Interviewer: Which surface does this antibody Fv cover on its target, the small ribosomal subunit protein bS6 from Gemella?

The target sequence is: MRKYEVMFAVQPRIDEEAKKAVVDRFVNILSEGAEAVEVKDLGKKRLAYEIEDFSDAYYYVVELTSATDASTKEFDRLAKISDDIIRHMVVRLEK

The starting design is: VH: QVQLQQSGPRLVRPSQTLSLTCAISGDSISNTAAVWSWIRQSPSRGLEWLGRTFLMKGWKDDYAVSVKSRITVNPDTSRNQFTLQLNSVTPEDTALYYCARNIDHFQAESEVFAYWGQGTLVTVSS VL: QSALTQPASVSGSPGQSITISCTGTSSDDVYMDAVSWYQQHPDKAPKVLLYEVSKRASGVSSRFSGSKSGNTASLTISGLQAEDQADYHCSSQNDKHYVVFGGGTKLTVL

Modelled complex:
Amino acid sequence: MRKYEVMFAVQPRIDEEAKKAVVDRFVNILSEGAEAVEVKDLGKKRLAYEIEDFSDAYYYVVELTSATDASTKEFDRLAKISDDIIRHMVVRLEK
Amino acid sequence: QVQLQQSGPRLVRPSQTLSLTCAISGDSISNTAAVWSWIRQSPSRGLEWLGRTFLMKGWKDDYAVSVKSRITVNPDTSRNQFTLQLNSVTPEDTALYYCARNIDHFQAESEVFAYWGQGTLVTVSS
Amino acid sequence: QSALTQPASVSGSPGQSITISCTGTSSDDVYMDAVSWYQQHPDKAPKVLLYEVSKRASGVSSRFSGSKSGNTASLTISGLQAEDQADYHCSSQNDKHYVVFGGGTKLTVL
Repeated sequence: MRKYEVMFAVQPRIDEEAKKAVVDRFVNILSEGAEAVEVKDLGKKRLAYEIEDFSDAYYYVVELTSATDASTKEFDRLAKISDDIIRHMVVRLEK
Repeated sequence: QVQLQQSGPRLVRPSQTLSLTCAISGDSISNTAAVWSWIRQSPSRGLEWLGRTFLMKGWKDDYAVSVKSRITVNPDTSRNQFTLQLNSVTPEDTALYYCARNIDHFQAESEVFAYWGQGTLVTVSS
Repeated sequence: QSALTQPASVSGSPGQSITISCTGTSSDDVYMDAVSWYQQHPDKAPKVLLYEVSKRASGVSSRFSGSKSGNTASLTISGLQAEDQADYHCSSQNDKHYVVFGGGTKLTVL
């Protein structure tokens, strides 16, 4: 089993309802075929550098366990083309 | 385990282009969590951030105002390295040049330089 | 002229505690809650000690601590040792995301 830590940032000009929908969508993508899925909401934070004309974002961390990298690869693919995910990082945790 | 190895000439004539290379091992230039920077140091100005490049929905560049008209930072994915080009140099560009990468943490509020190259002293003189 | 002002030099004796200040000026809106500190020995690249004011980088001794009061961040070195003799730089960012360094402080261990 592989442990993953996935971090993503949601653009700040989004209302709460739309933000919840984005977060739920991407958490569902990560959850496919995964176990021990835990979501941490880190709140709104300043960005270290401007991304797509944004200076802050809503940050989330998802921890999960999976036998494969299938859900994290699909997350990575969809996050890269999303208008609402402005930064993301997938880390496979080693012992 | 990330290591940054610099190369490039140590003497450059005024009006020419300063060109330095930073080779990356233990990481990929295309790592979307990484930000690749150039910083220089001189007795008169201390540490001075010059610019950065990073891959986030395409390659992005940010350059310090003081050098923005003369600087380019280029990623080279085939060689896993990035370069600094500074055009039209003067003796005021004489400095110790460093490449750097951000800390491994998902940093939201400031850029933190955890990995540094060994430094390249570049002298600009006739 | 730097947006971050540090004393040019400080000194202390082995075993004592010393503090190095880093004060934001009004020239740019530098984020004083995001200050980092770097140690630099002669002929070496800087090494990050602290970030976000008080968070220690991996492998950094607990003798190094950081704090902030108003517009001034401080690096404190307790139990001063000879190998602490070095230059110390503070850094942060302005609201345009440009990185700013302080002028540096030379620490002499007497």

Designer: It covers a face of beta strands, where hydrophobic side chains lie among basic ones, and the loops beside it. Every structure and outcome here comes from computation, with nothing measured in an assay. Numbering is sequential along each chain. I label antibody residues heavy-chain or light-chain, and all others are the target's.

Interviewer: Do heavy-chain methionine 56 to histidine and glutamine 107 to phenylalanine together give better affinity than the starting design has?

Designer: Yes, far better predicted affinity, and both are carried forward. Heavy-chain Gln107 only grazes Ala48 and Tyr59, whereas phenylalanine settles against Met7, Leu42, Tyr59 and Val61, a hydrophobic patch suited to its ring. Heavy-chain His56 trades methionine's contact with Arg87 for Ile51 and Glu52, hydrogen bonding to the latter. Heavy-chain Phe106 also gains contacts, while a few elsewhere are lost. Neither mutation can be credited alone.

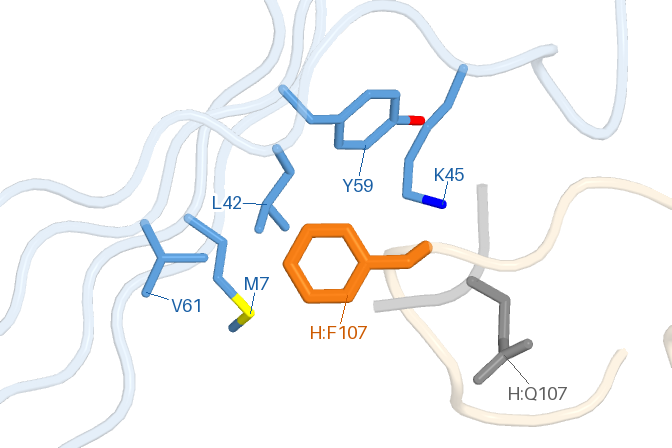
Heavy-chain glutamine 107 (gray) to phenylalanine (orange), with target Met7, Leu42, Tyr59 and Val61 (blue). Each close-up shows one of several predicted models, with close polar atoms joined by dashes; the description keeps to bonds found in a majority of the models.

Interviewer: Against the best design so far, is heavy-chain histidine 56 to tyrosine better, worse or a tie?

Designer: Worse, as predicted binding goes. Tyrosine keeps Ile51 and hydrogen bonds to the backbone of Ile86 and Arg87, but gives up Glu52. The smaller histidine, bonded to that acidic loop residue, seems the better fit.

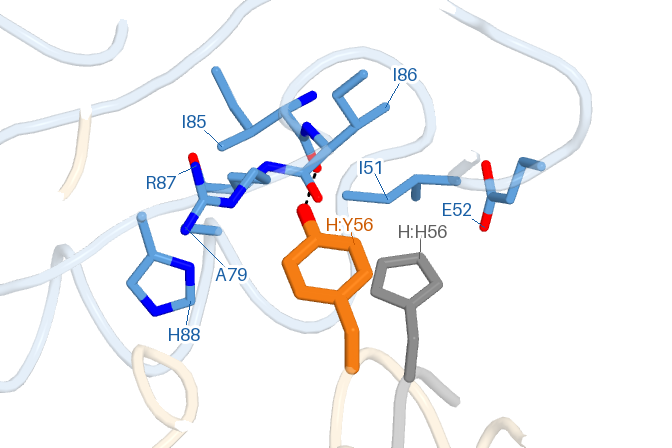
Heavy-chain histidine 56 to tyrosine, with target Ile51, Glu52, Ile86 and Arg87.

Interviewer: Is binding enhanced by heavy-chain arginine 52 to leucine with light-chain aspartate 95 to proline?

Designer: No, predicted binding is diminished. The arginine lies against Tyr49, a contact leucine fails to hold. The proline merely brushes Ser55, where aspartate has no steady contact. Heavy-chain Asp62 also comes near the like-charged Glu50. Lost packing, repulsion or a stiffer loop could each contribute.

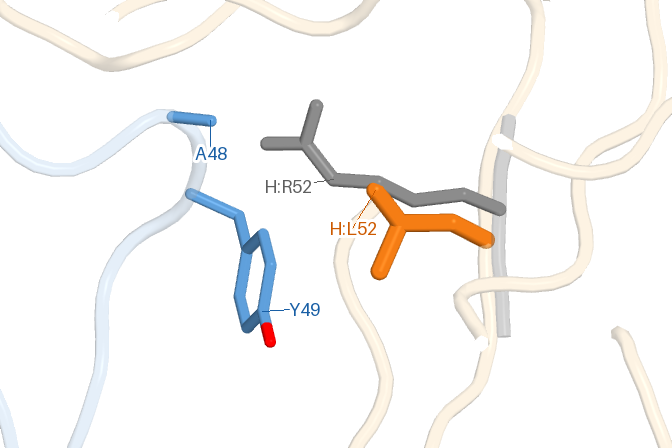
Heavy-chain arginine 52 to leucine, with target Ala48 and Tyr49.

Interviewer: If the light-chain tyrosine 31 to alanine variant were built, would it beat the best design so far?

Designer: Probably not; they are predicted to be about even, so tyrosine stays. Alanine loses most of the ring's contact with Arg46. Heavy-chain Glu109 exchanges a hydrogen bond to the Arg46 backbone for salt bridges with Lys45 and Arg46, which may compensate.

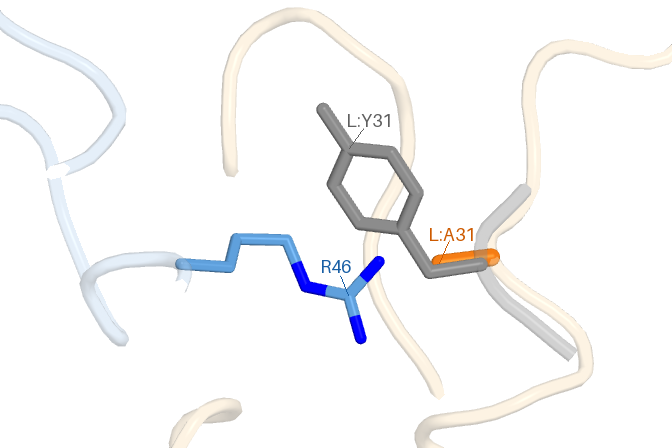
Light-chain tyrosine 31 to alanine, with target Arg46.

Interviewer: Does light-chain tyrosine 31 to aspartate favor binding or disfavor it?

Designer: It disfavors it, in the prediction. The aspartate forms a salt bridge with Arg46, but light-chain Asp33 loses its own, and light-chain Gln93 loses its hydrogen bond to the Ala48 backbone. The added charge appears to displace existing interactions.

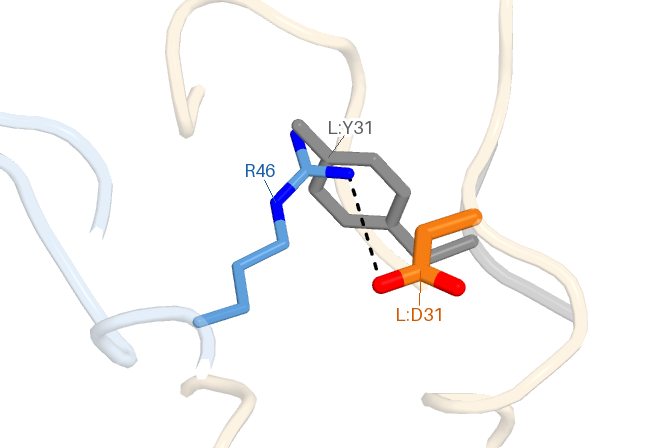
Light-chain tyrosine 31 to aspartate, with target Arg46.

Interviewer: Would heavy-chain phenylalanine 106 to tyrosine be worth keeping?

Designer: No, predicted binding declines. This CDR-H3 phenylalanine nestles among Met7, Phe8, Tyr59, Arg87, His88 and Met89, and its backbone hydrogen bonds to Arg87. Tyrosine holds no steady contact at all. The site probably lacks room or a partner for the added hydroxyl.

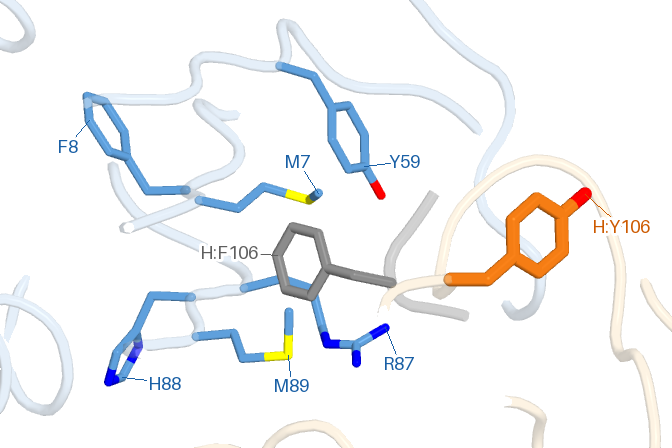
Heavy-chain phenylalanine 106 to tyrosine, with target Met7, Phe8, Tyr59, Arg87, His88 and Met89.

Interviewer: Do heavy-chain phenylalanine 54 to valine and phenylalanine 106 to methionine give better affinity?

Designer: No, poorer predicted affinity. Heavy-chain Val54 still meets Tyr49, but heavy-chain Met106 only skims Met7 and Met89. A flexible chain seems a poor substitute for the flat ring, though the smaller valine may share the blame.

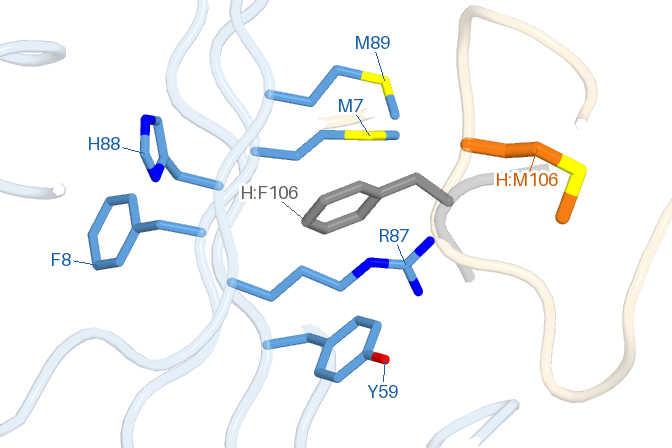
Heavy-chain phenylalanine 106 to methionine, with target Met7, Phe8, Tyr59, Arg87, His88 and Met89.

Interviewer: How would you tag heavy-chain alanine 33 to asparagine: better, worse or tie?

Designer: Better, by a large predicted margin, and it joins the best design so far. This CDR-H1 alanine hardly reaches Met89. Asparagine rests against it and hydrogen bonds to Arg87 and the His88 backbone. An amide can both donate and accept hydrogen bonds, which likely suits the polar groups along this strand.

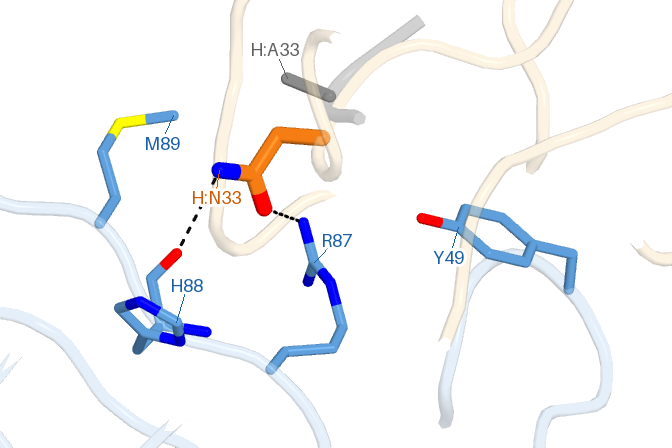
Heavy-chain alanine 33 to asparagine, with target Arg87, His88 and Met89.

Interviewer: Is binding enhanced by light-chain asparagine 94 to aspartate?

Designer: Yes, predicted binding is enhanced, and the mutation is kept. This CDR-L3 asparagine has no lasting target contact, while aspartate hydrogen bonds through its backbone to Arg46. Light-chain Gln93 also bonds to Arg46, although light-chain Asp33 loses its salt bridge there and heavy-chain Glu109 loses a hydrogen bond. The gain may come from this rearrangement around Arg46, since the new carboxylate forms no salt bridge itself.

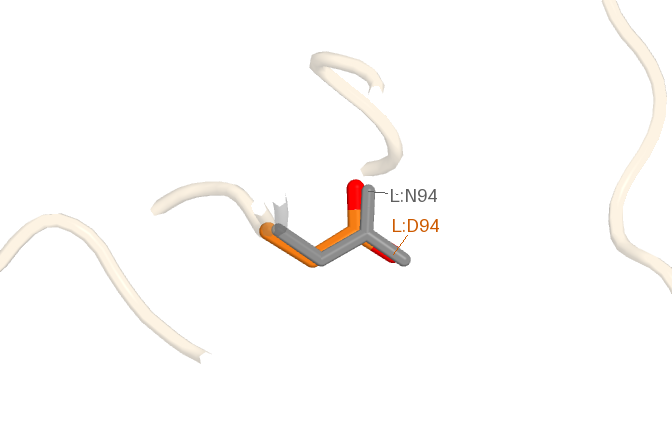
Light-chain asparagine 94 to aspartate, with no target residue near enough to be drawn.

Interviewer: Would a variant with heavy-chain threonine 32 to methionine and asparagine 33 to tyrosine beat the best design so far?

Designer: Probably not; it is predicted to fall far short. Heavy-chain position 32 stays at the fringe with either residue. The tyrosine keeps a bond to the His88 backbone and leans on His88 and Met89, but the hydrogen bond to Arg87 disappears. That loss is a plausible cause, though the mutations are not separated.

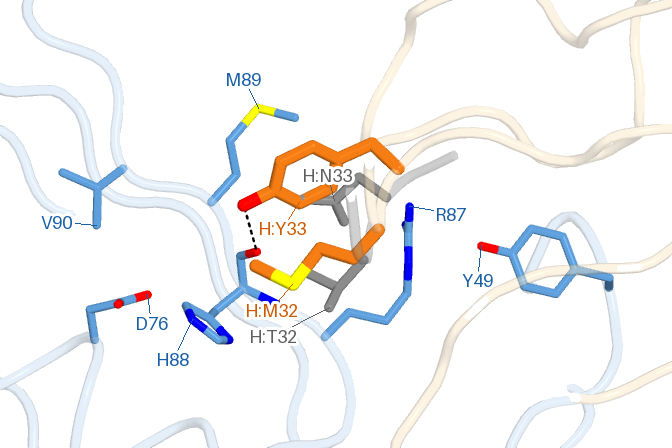
Heavy-chain threonine 32 to methionine and asparagine 33 to tyrosine, with target Tyr49, Arg87, His88 and Met89.

Interviewer: Does heavy-chain asparagine 33 to valine favor binding or disfavor it?

Designer: It strongly disfavors predicted binding. Valine is similar in size and still touches Met89, but its side chain cannot hydrogen bond to Arg87 or His88. This suggests that asparagine's value lies in its polar bonds more than its bulk.

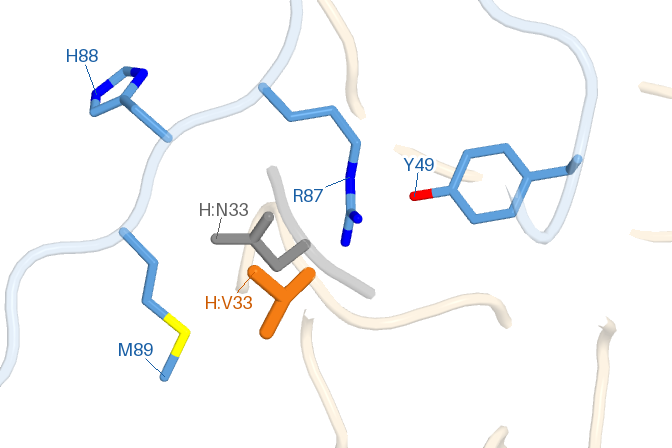
Heavy-chain asparagine 33 to valine, with target Arg87, His88 and Met89.

Interviewer: Would heavy-chain phenylalanine 107 to proline with glutamate 109 to aspartate be worth adopting?

Designer: No, predicted binding declines steeply. Proline touches Leu42, Lys45 and Tyr59 but loses Met7 and Val61. The glutamate has a salt bridge with Lys45 and a backbone hydrogen bond to Arg46, and the shorter aspartate keeps neither. Heavy-chain Asn33 and Phe106 lose hydrogen bonds too, so the pair seems to unsettle the wider interface.

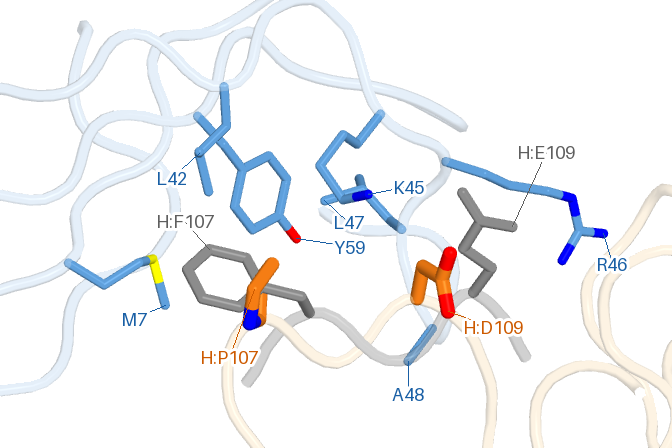
Heavy-chain phenylalanine 107 to proline and glutamate 109 to aspartate, with target Met7, Leu42, Lys45, Arg46 and Tyr59.

Interviewer: Do heavy-chain glutamate 109 to alanine and light-chain lysine 96 to phenylalanine give better affinity?

Designer: No, the computed affinity is poorer. Alanine preserves the Arg46 contacts but cannot pair with Lys45, and light-chain Asp94 loses its bond to Arg46. Light-chain position 96 only brushes Glu50 either way. The missing salt bridge is a reasonable suspect, without being isolated.

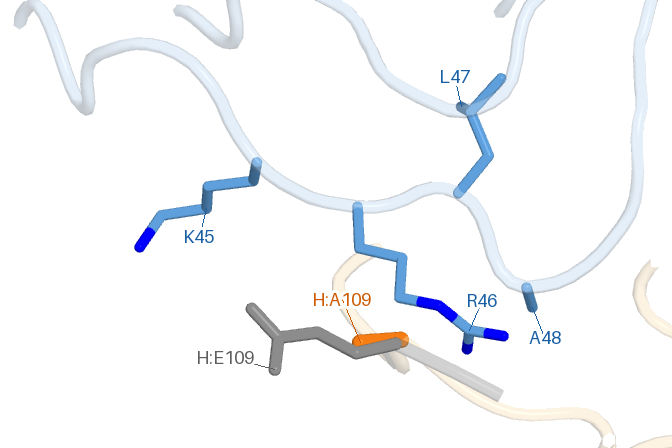
Heavy-chain glutamate 109 to alanine, with target Lys45 and Arg46.

Interviewer: Better, worse or tie for heavy-chain phenylalanine 107 to valine?

Designer: Worse, with a large predicted drop. Valine reaches Lys45 and Tyr59, abandoning Met7, Leu42 and Val61. Heavy-chain Phe106 picks up Glu5, Val61 and Val91 while leaving Phe8, Tyr59 and Arg87. The larger side chain apparently both covers the patch and holds its neighbor in place.

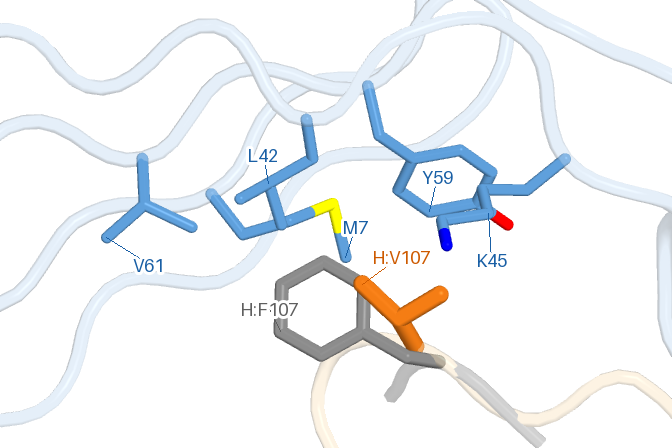
Heavy-chain phenylalanine 107 to valine, with target Met7, Leu42, Lys45, Tyr59 and Val61.

Interviewer: Is binding enhanced by heavy-chain arginine 52 to tryptophan?

Designer: No, it is predicted to be greatly diminished. Tryptophan lies against Tyr49 as arginine does, yet heavy-chain Asn33 loses its bond to the His88 backbone, and light-chain Gln93 and His97 lose contacts with Arg46. The rigid, bulky ring may shift how both chains sit on the target.

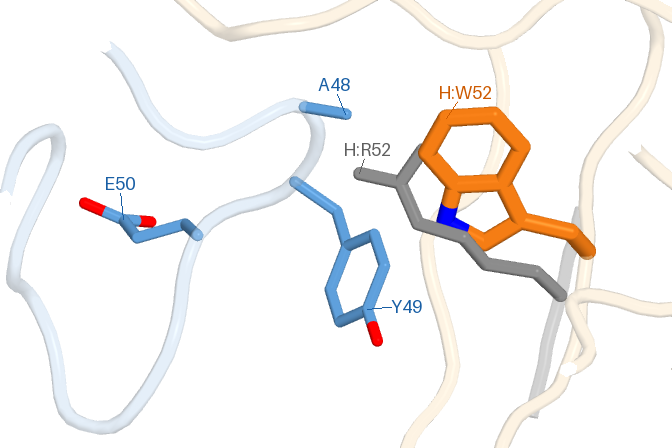
Heavy-chain arginine 52 to tryptophan, with target Ala48, Tyr49 and Glu50.

Interviewer: If built, would light-chain aspartate 94 to leucine with lysine 96 to aspartate beat the best design so far?

Designer: Probably not; it is expected to fall short. Leucine loses the backbone bond to Arg46 and finds no other steady contact. The new aspartate, like the lysine, scarcely meets Glu50, but puts a negative charge near it. Either mutation could be responsible.

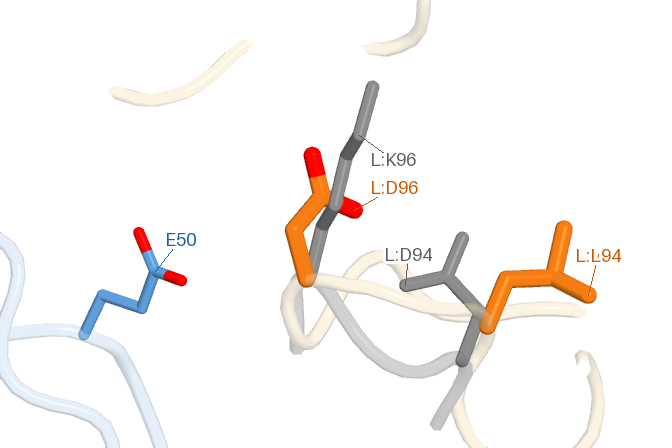
Light-chain aspartate 94 to leucine and lysine 96 to aspartate, with target Glu50.

Interviewer: Does heavy-chain phenylalanine 107 to tryptophan favor binding or disfavor it?

Designer: As modelled, it disfavors it. Both rings contact Met7, Leu42, Tyr59 and Val61, so the contacts don't explain the decline. Tryptophan may be too large for an ideal fit.

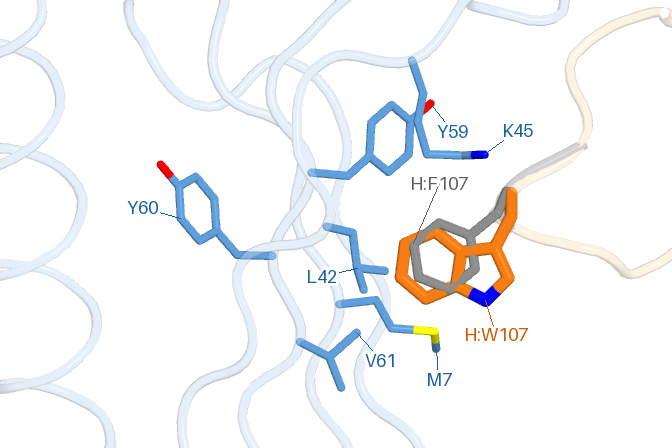
Heavy-chain phenylalanine 107 to tryptophan, with target Met7, Leu42, Tyr59 and Val61.

Interviewer: Would light-chain tyrosine 31 to phenylalanine be worth keeping?

Designer: Not especially; predicted binding barely changes, and tyrosine stays. Either ring rests against Arg46, so the hydroxyl appears dispensable.

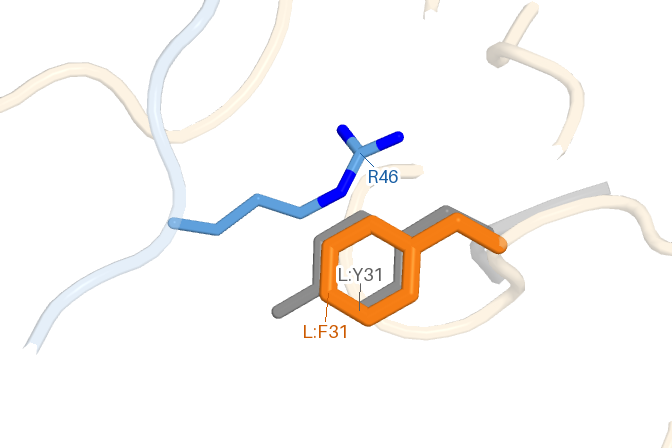
Light-chain tyrosine 31 to phenylalanine, with target Arg46.

Interviewer: Which design is best overall?

Designer: The one combining heavy-chain alanine 33 to asparagine, methionine 56 to histidine and glutamine 107 to phenylalanine with light-chain asparagine 94 to aspartate. It is predicted to bind far better than the start, and its interface is modelled with confidence.

Its sequence is: VH: QVQLQQSGPRLVRPSQTLSLTCAISGDSISNTNAVWSWIRQSPSRGLEWLGRTFLHKGWKDDYAVSVKSRITVNPDTSRNQFTLQLNSVTPEDTALYYCARNIDHFFAESEVFAYWGQGTLVTVSS VL: QSALTQPASVSGSPGQSITISCTGTSSDDVYMDAVSWYQQHPDKAPKVLLYEVSKRASGVSSRFSGSKSGNTASLTISGLQAEDQADYHCSSQDDKHYVVFGGGTKLTVL

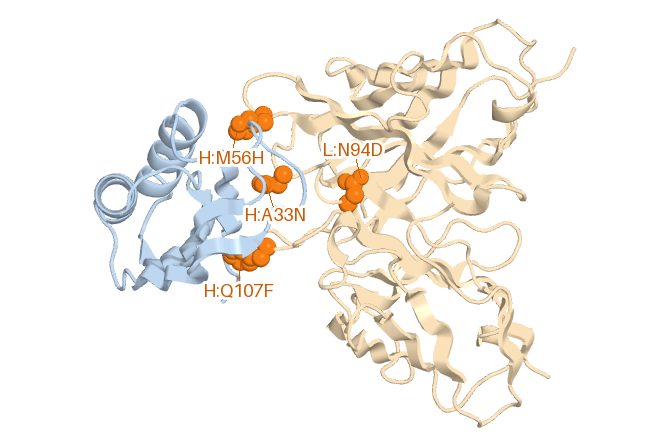
The whole final complex, with the target pale blue, the binder pale orange and side chains that differ from the start as orange spheres.

Interviewer: What does this target want from a binder?

Designer: The predictions favor phenylalanines at heavy-chain 106 and 107, covering the hydrophobic strand face around Met7 and Tyr59. Around them they favor well-placed polar groups: heavy-chain Asn33 for Arg87 and the His88 backbone, heavy-chain His56 for Glu52, and probably heavy-chain Glu109 for Lys45. Heavy-chain Arg52 is preferred against Tyr49, and light-chain Asp94 in the network around Arg46.

They disfavor tyrosine at heavy-chain 106, valine or tryptophan at heavy-chain 107, tryptophan at heavy-chain 52, and losing the amide at heavy-chain 33. Light-chain 31 tolerates alanine or phenylalanine, but aspartate is best avoided there, because its new salt bridge comes with the loss of neighboring bonds.